Shaping a nanobody against glycine cleavage system protein H

The surface this nanobody covers on bacterial glycine cleavage system protein H is made of short strands, the loops around them and one side of a helix. It offers a mixture of acidic, polar and hydrophobic side chains. All structures and binding outcomes described here are predicted by computation, and none has been measured.

Target sequence: MNPDRLVFPDDLYYDQKHGWASIDNNVVTQGLTDFGQFIAGNIIFIELPIIGKEMIQGKNLLSIESGKWVGRLPAIISGKIIAINEDLRRKPSLINESPYKKGWFVKMEISNQQEILKLMGSGTDLLNDFIKIEIERYKNIFE

Starting nanobody: DVQLVESGGGLVQPGGSLRLSCAASESISSIKSLAWYRQGPGEQRELVAVIVGGTTTAYADSVKGRFTISRDNAKNMVYLLMSNLRPEDTAVYYCNRWGAGPWGQGTQVTVSS

Modelled complex:
Amino acid sequence: MNPDRLVFPDDLYYDQKHGWASIDNNVVTQGLTDFGQFIAGNIIFIELPIIGKEMIQGKNLLSIESGKWVGRLPAIISGKIIAINEDLRRKPSLINESPYKKGWFVKMEISNQQEILKLMGSGTDLLNDFIKIEIERYKNIFE
Amino acid sequence: DVQLVESGGGLVQPGGSLRLSCAASESISSIKSLAWYRQGPGEQRELVAVIVGGTTTAYADSVKGRFTISRDNAKNMVYLLMSNLRPEDTAVYYCNRWGAGPWGQGTQVTVSS
């Protein structure tokens, strides 16, 4: 698989754990990037948080499981869970099939707007440098 | 690509104020994120302030409480209102789509007694 085919849409913001965020009127939608779903493999289970839970940037948001891997993903920003994607309980593979549309995880109302500065924007040198490091880190998966 | 042209810099004494302006070559109403950066002598360019949509803003710790980012979509303008300026605010200031090029020439702000 050529890693240059992986997509990072414009007007999204990224963390260093392969999360993406869409920000609209102090509400963040969070999901797993195209890169993240590719390295995780086919996702067969997700444990979603409950609505109303208050999250802290970098702390555990949820757990996902693929055939050979179980992982925890951190919250991309501090905030209160206001929506969850219930479709992922029935069809967690939407994370692989549609990472930026049908595969979203949660929506959060931001509790600390300053944390936006810790995210990486699309097309930035910071994001591009991070991705180069991650391609090398996971080079055996991209063979 | 949207061209963003910075202006409004100058020489100001410590404690003074300036308003920087950023004129866009095209409508910015569809551009979600706009930001101000600065680069001091011999330093890396650093993010100073960001505005996402019309209401969500964030500021570097070094300028929080002193600087205000705003946008006027009708005029295709982004502003940085700087108050209580300090010598360490001396830098070339740039307006950008949150680090997604291209970069303009910037506008020099010099804070000196």

Residues are numbered sequentially along each chain, without an antibody numbering scheme. The target's strands contribute Y13 and S22 to D24, and its helix contributes Q113, Q114, I116 and L117. Its loops supply D10 to L12, N25, N26 and G121 to T124.

In the starting model, the binder's CDR1 meets target D11, Y13 and I23. CDR2 stretches from target I23 and N26 to the helix, which framework residues also touch, and CDR3 reaches target Y13 and I116. Every replacement below is in the binder. Each variant is compared with the baseline, the best design up to that point, beginning with the starting nanobody.

What does W98->Q + G99->E do in CDR3? Result: predicted affinity is essentially unchanged, and the baseline stays. Binder W98 lies against target Y13 and I116. Glutamine gives up I116 but keeps touching Y13 and adds a hydrogen bond to it, while E99, like the glycine before it, only grazes the target. The backbone of binder T57 gains a hydrogen bond to target Q113, but binder S33 and L47 lose their packing against target Y13 and L117, respectively. The gains and losses may simply cancel.

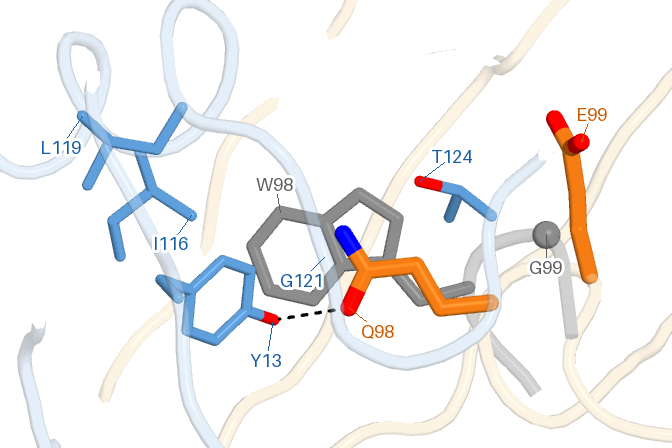
W98->Q + G99->E near target Y13, I116 and T124, with old side chains in gray, new ones in orange and target residues in blue. In every panel, a dashed line is a polar contact in that particular model; the text counts only contacts that most of the models share.

How does the binder fare with K32->Y in CDR1 + Y59->M in CDR2? Result: predicted affinity decreases sharply, and the pair is dropped. In the baseline, binder K32 rests against target D11 and hydrogen bonds to the backbone of target I23. Binder Y59 bonds to target Q114 through its own backbone, which methionine could in principle do too. The variant has no reliable bound model, so its contacts cannot tell us which replacement is responsible.

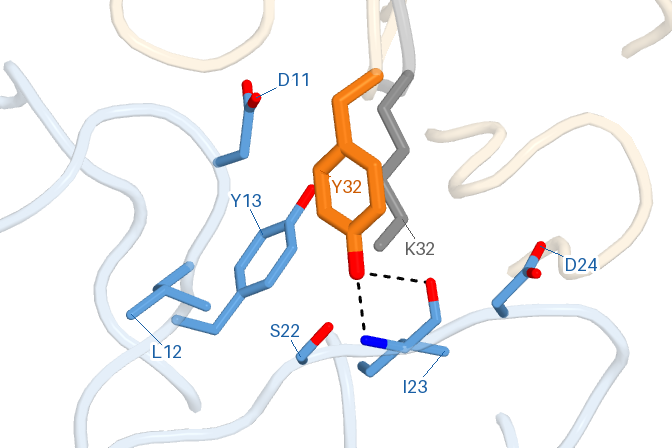
K32->Y with target D11, Y13, S22, I23 and D24.

And what about K32->Y alone? Result: this replacement is computed to be strongly unfavorable, so lysine stays. Again no dependable complex emerges, which shows that the tyrosine is enough to account for the previous outcome. Lysine puts a positive charge on a flexible chain near target D11 and D24. A rigid, neutral ring probably cannot serve this acidic spot in the same way.

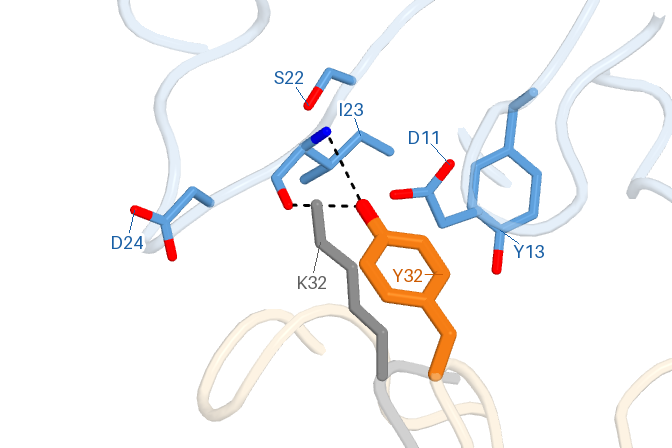
K32->Y on its own, among target D11, S22, I23 and D24.

What follows from A58->E + Y59->N in CDR2? Result: there is a large decrease in predicted affinity, and neither is kept. Binder A58 fits its methyl group against Q114 and L117 on the target helix, next to the backbone bond made by binder Y59. The variant cannot be placed on the target with confidence. A longer, charged side chain beside a leucine is a plausible cause, although the asparagine may contribute as well.

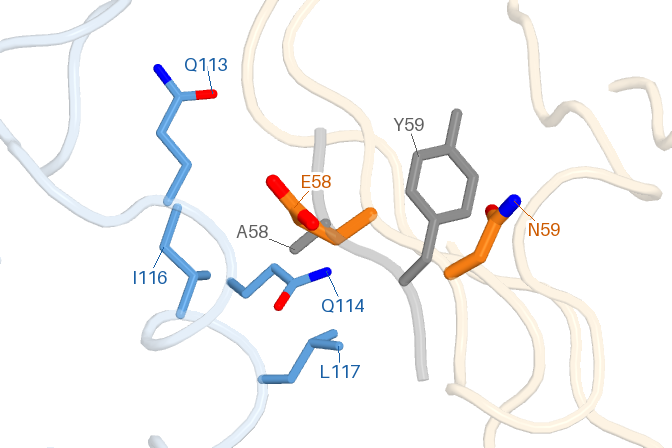
A58->E + Y59->N beside target Q113, Q114, I116 and L117.

Now take A58->Y in CDR2 + W98->R in CDR3: which way does it go? Result: the pair is computed to be highly unfavorable, leaving the baseline as it is. Both original residues touch hydrophobic parts of the target helix, binder A58 at L117 and binder W98 at I116. With no trustworthy model of the variant, we can only infer that tyrosine crowds the alanine's space, that arginine brings charge to a poorly suited place, or both.

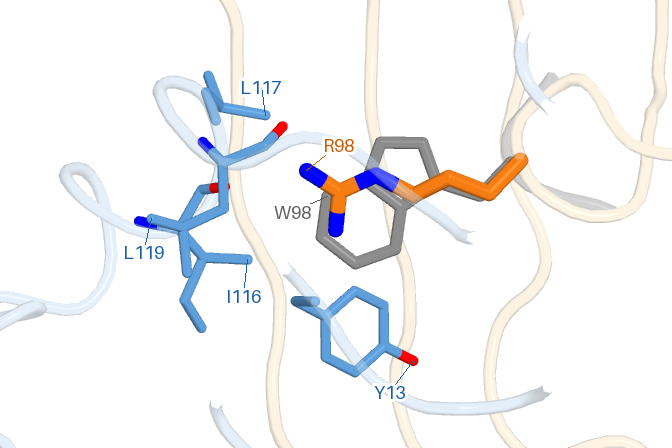
W98->R, drawn on the baseline pose, with target Y13, I116, L117 and L119.

What happens with the single CDR3 replacement W98->N? Result: predicted affinity increases, and this variant becomes the baseline. Asparagine lets go of target I116 but stays against target Y13 and hydrogen bonds to it. The backbone of binder T57 also gains a bond to target Q113. Glutamine made these same bonds, but that variant also carried E99 and lost packing elsewhere. A compact, neutral residue at 98 may let the rest of the binder settle more comfortably.

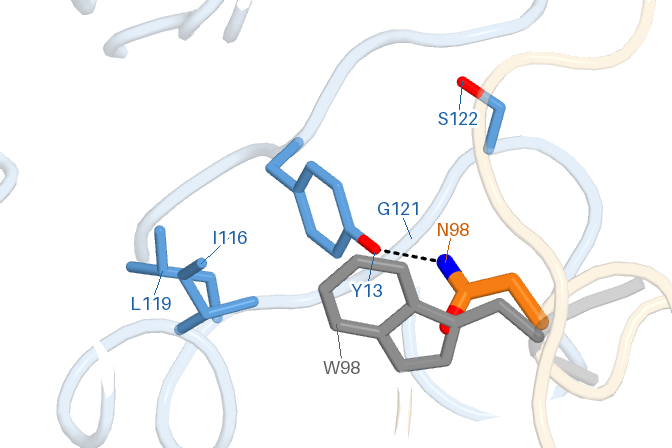
W98->N near target Y13, I116, G121 and S122.

Starting from there, what is the effect of Y59->I in CDR2 + N98->G in CDR3? Result: predicted affinity holds about level, so the baseline retains Y59 and N98. Binder I59 preserves the bond to target Q114, as suits an interaction made by the backbone. Glycine at 98 loses hold of target Y13 and only brushes T124, while binder G53 gains a backbone-to-backbone bond with target N25. The asparagine's hydrogen bond thus seems dispensable in this setting, and small size may matter as much.

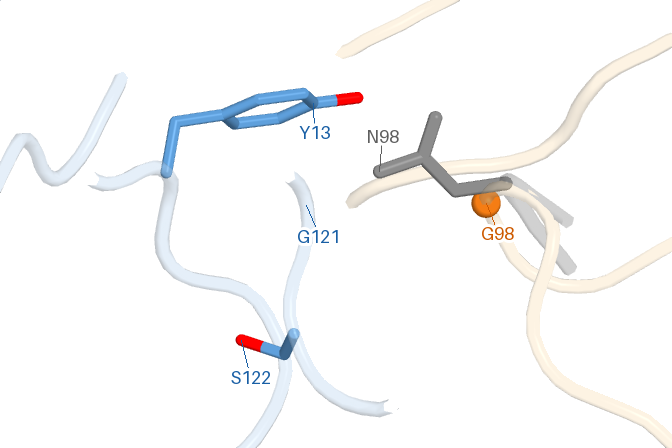
N98->G with target Y13, G121 and S122.

How does S33->T in CDR1 + N98->E in CDR3 compare? Result: this combination is computed to be unfavorable and is set aside. Binder T33 keeps the serine's hydrogen bond to target Y13, though not its packing. Binder E98 loses the asparagine's contacts with Y13 and brings a negative charge close to target D11. Binder A100 also slips off target G123. Repulsion between the acids is a likely contributor, but the two replacements are not tested separately.

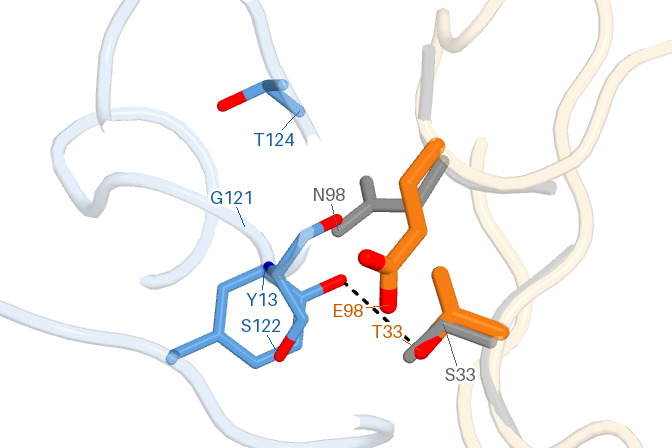
S33->T + N98->E near target Y13, G121, S122 and T124.

What comes of S33->I in CDR1 + A100->R in CDR3? Result: predicted affinity increases, and both enter the baseline. Binder I33 trades the serine's hydrogen bond to target Y13 for packing against both D11 and Y13. Binder R100 keeps the alanine's contact with target G123 and extends to form a salt bridge with target D10. A hydrophobic group beside an aromatic ring and a base beside an acid both make chemical sense, so either or both could underlie the gain.

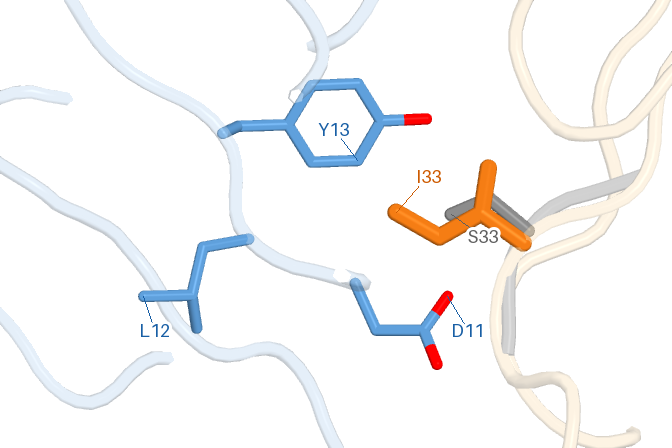
S33->I with target D11, L12 and Y13.

On this baseline, what does K32->Y + I33->Y do in CDR1? Result: predicted affinity decreases steeply, and the baseline stands. Binder K32 now touches target D11 and bonds to it through its own backbone. It also hydrogen bonds to target S22 and the backbone of I23, and forms a salt bridge with D24. Binder I33 sits alongside, against D11 and Y13. The variant yields no convincing complex, and since Y32 was heavily penalized earlier by itself, we learn little about Y33.

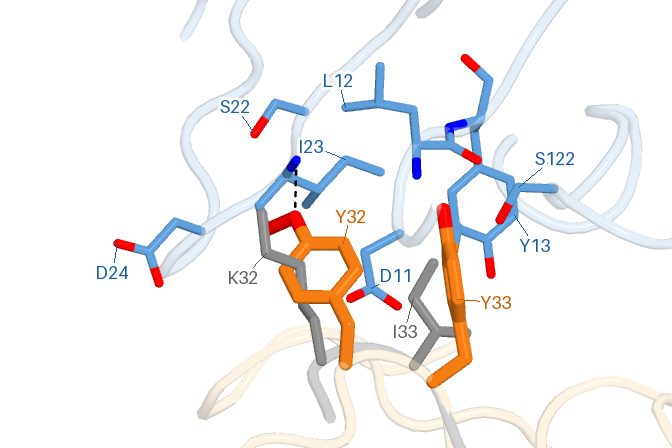
K32->Y + I33->Y among target D11, Y13, S22, I23 and D24.

Moving to CDR2, what about G54->Q + T55->I? Result: the pair is computed to be favorable and is carried forward. Position 54 has no persistent target contact with either residue. Binder T55 only skims target N25, whereas isoleucine settles against it. Elsewhere, binder T56 adds a hydrogen bond to target N26, and binder R97 forms a salt bridge with target D11. Isoleucine has the more direct role, but glutamine could influence the shape of the loop, so neither can take sole credit.

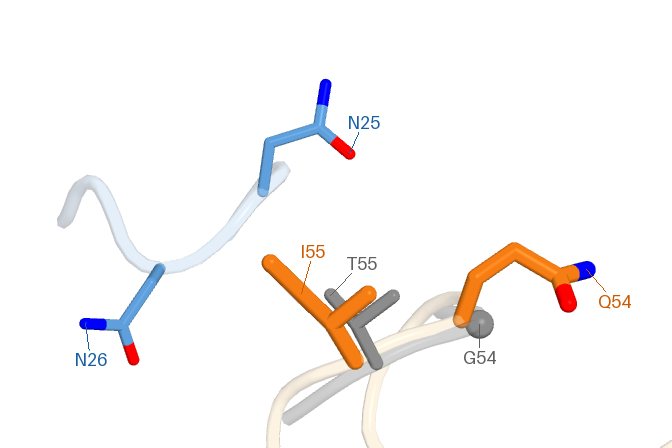
G54->Q + T55->I beside target N25 and N26.

What is the outcome of T56->R in CDR2 + R100->K in CDR3? Result: a large decrease in predicted affinity rules this variant out. Binder T56 nestles between target I23 and Q113 and hydrogen bonds to N26, including its backbone. Binder R100 pairs with target D10. No reliable pose is available for the variant. Lysine preserves the charge at 100, while arginine at 56 is far longer than threonine, making crowding at 56 the likelier explanation.

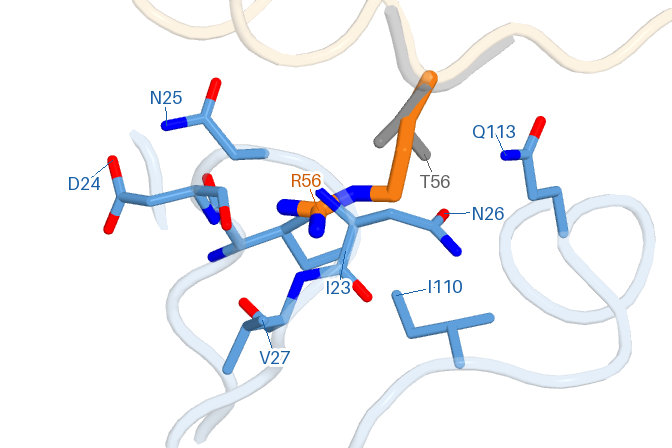
T56->R, drawn on the baseline pose, with target I23, N25, N26 and Q113.

What does I33->L do in CDR1? Result: it is computed to be strongly unfavorable, and isoleucine remains. Binder I33 lies against target D11 and Y13, and its backbone now hydrogen bonds to D11. With leucine, the predicted binding arrangement becomes uncertain. The two residues are equally large and both hydrophobic, but leucine branches one carbon farther from the backbone. The spot appears sensitive to shape, although the contacts do not explain so large an effect.

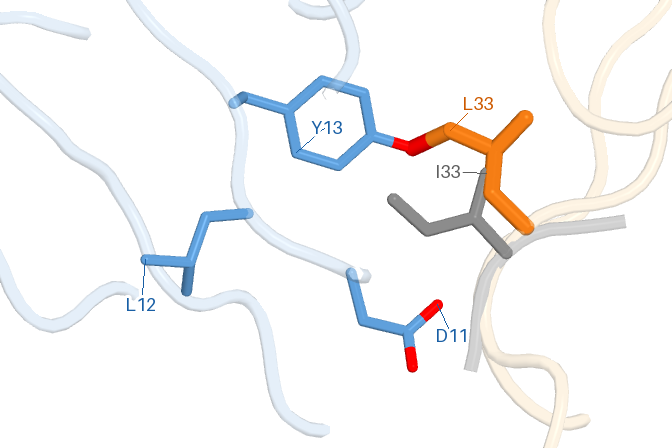
I33->L with target D11, L12 and Y13.

How does CDR3 respond to R97->K + R100->I? Result: predicted affinity decreases, so both arginines stay. Binder K97, though still positive, does not maintain the salt bridge to target D11. Binder I100 still touches target G123 but cannot pair with D10, and binder K32 loses its backbone bond to D11. The weaker hold on this acidic loop probably explains the decline, without revealing how much each replacement contributes.

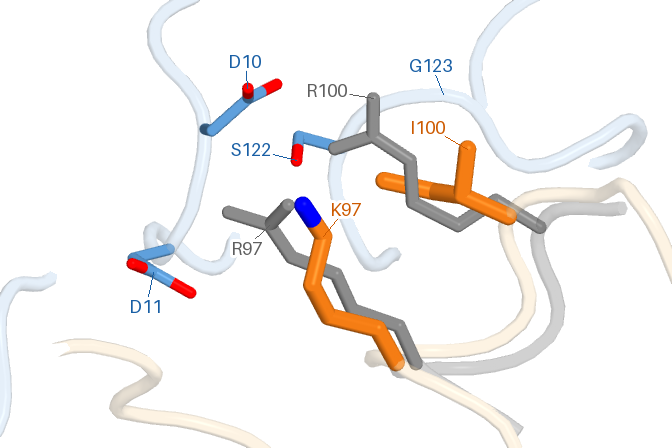
R97->K + R100->I near target D10, D11, S122 and G123.

And R100->K on its own? Result: the replacement is computed to be roughly neutral, and the baseline keeps arginine. Binder K100 retains the salt bridge to target D10 while losing the contact with G123. Charge therefore seems to matter more here than that packing. This also points to T56->R as the main source of the loss when those two replacements were combined.

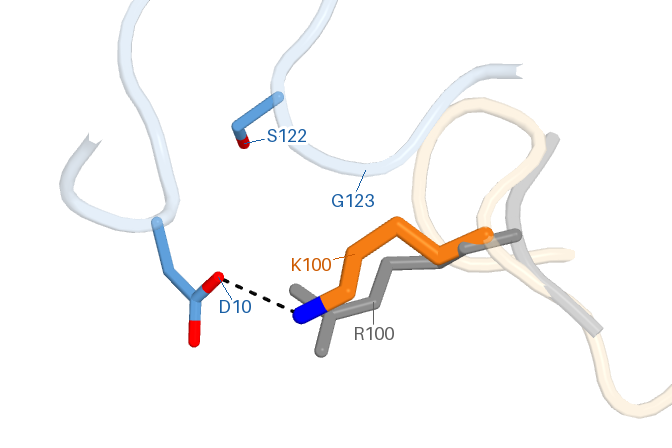
R100->K with target D10, S122 and G123.

What happens in CDR2 with V52->A + I55->A? Result: predicted affinity decreases, and the alanines are not adopted. Binder V52 spans target Y13 and I23, but alanine reaches only I23. Binder A55 no longer stays in contact with target N25. Beyond these positions, binder K32 loses its bond to the I23 backbone and its salt bridge to D24, and binder T56 gives up a bond to N26. The branched side chains may help hold the surrounding polar interactions in position.

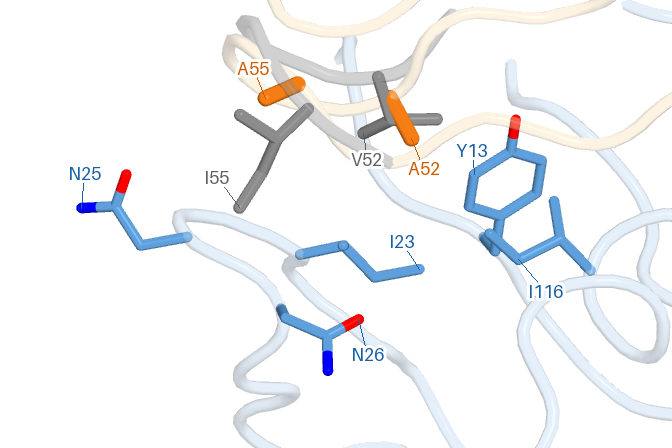
V52->A + I55->A near target Y13, I23, N25 and N26.

The best design overall carries S33->I + G54->Q + T55->I + W98->N + A100->R. Its interface is modelled with confidence, and its predicted affinity is much higher than that of the starting nanobody.

Final nanobody: DVQLVESGGGLVQPGGSLRLSCAASESISSIKILAWYRQGPGEQRELVAVIVGQITTAYADSVKGRFTISRDNAKNMVYLLMSNLRPEDTAVYYCNRNGRGPWGQGTQVTVSS

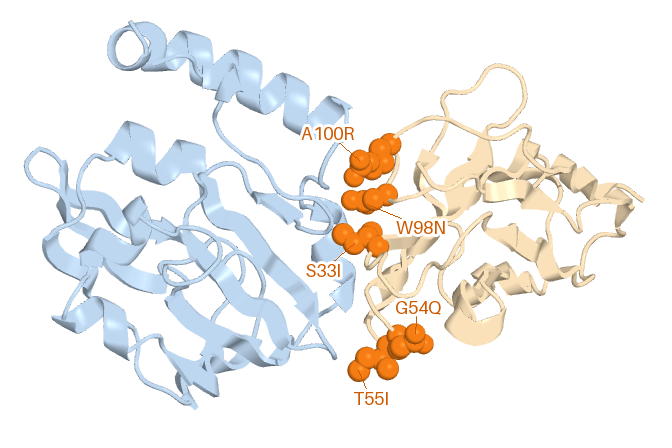
The whole final complex, with the target in pale blue, the binder in pale orange and the side chains that differ from the start as orange spheres.

For this target, the predictions favor positive side chains facing its acids: binder K32 at D24, R97 at D11, and arginine or lysine at 100 for D10. They favor branched hydrophobic residues close by, with binder I33 against target D11 and Y13, V52 against Y13 and I23, and I55 against N25. Compact T56 suits target I23, N26 and Q113. Along the target helix, binder A58 and the framework's L47 and K64 provide packing, while the backbone at 57 and 59 supplies hydrogen bonds. Position 98 does best with a small, uncharged residue.

The clearest things to avoid, by these predictions, are tyrosine at 32 and leucine at 33, followed by arginine at 56. Evidence from paired replacements also cautions against bulky or acidic residues at 58, charge at 98, trimming 52 and 55 to alanine, and giving up the salt bridges to target D10 and D11.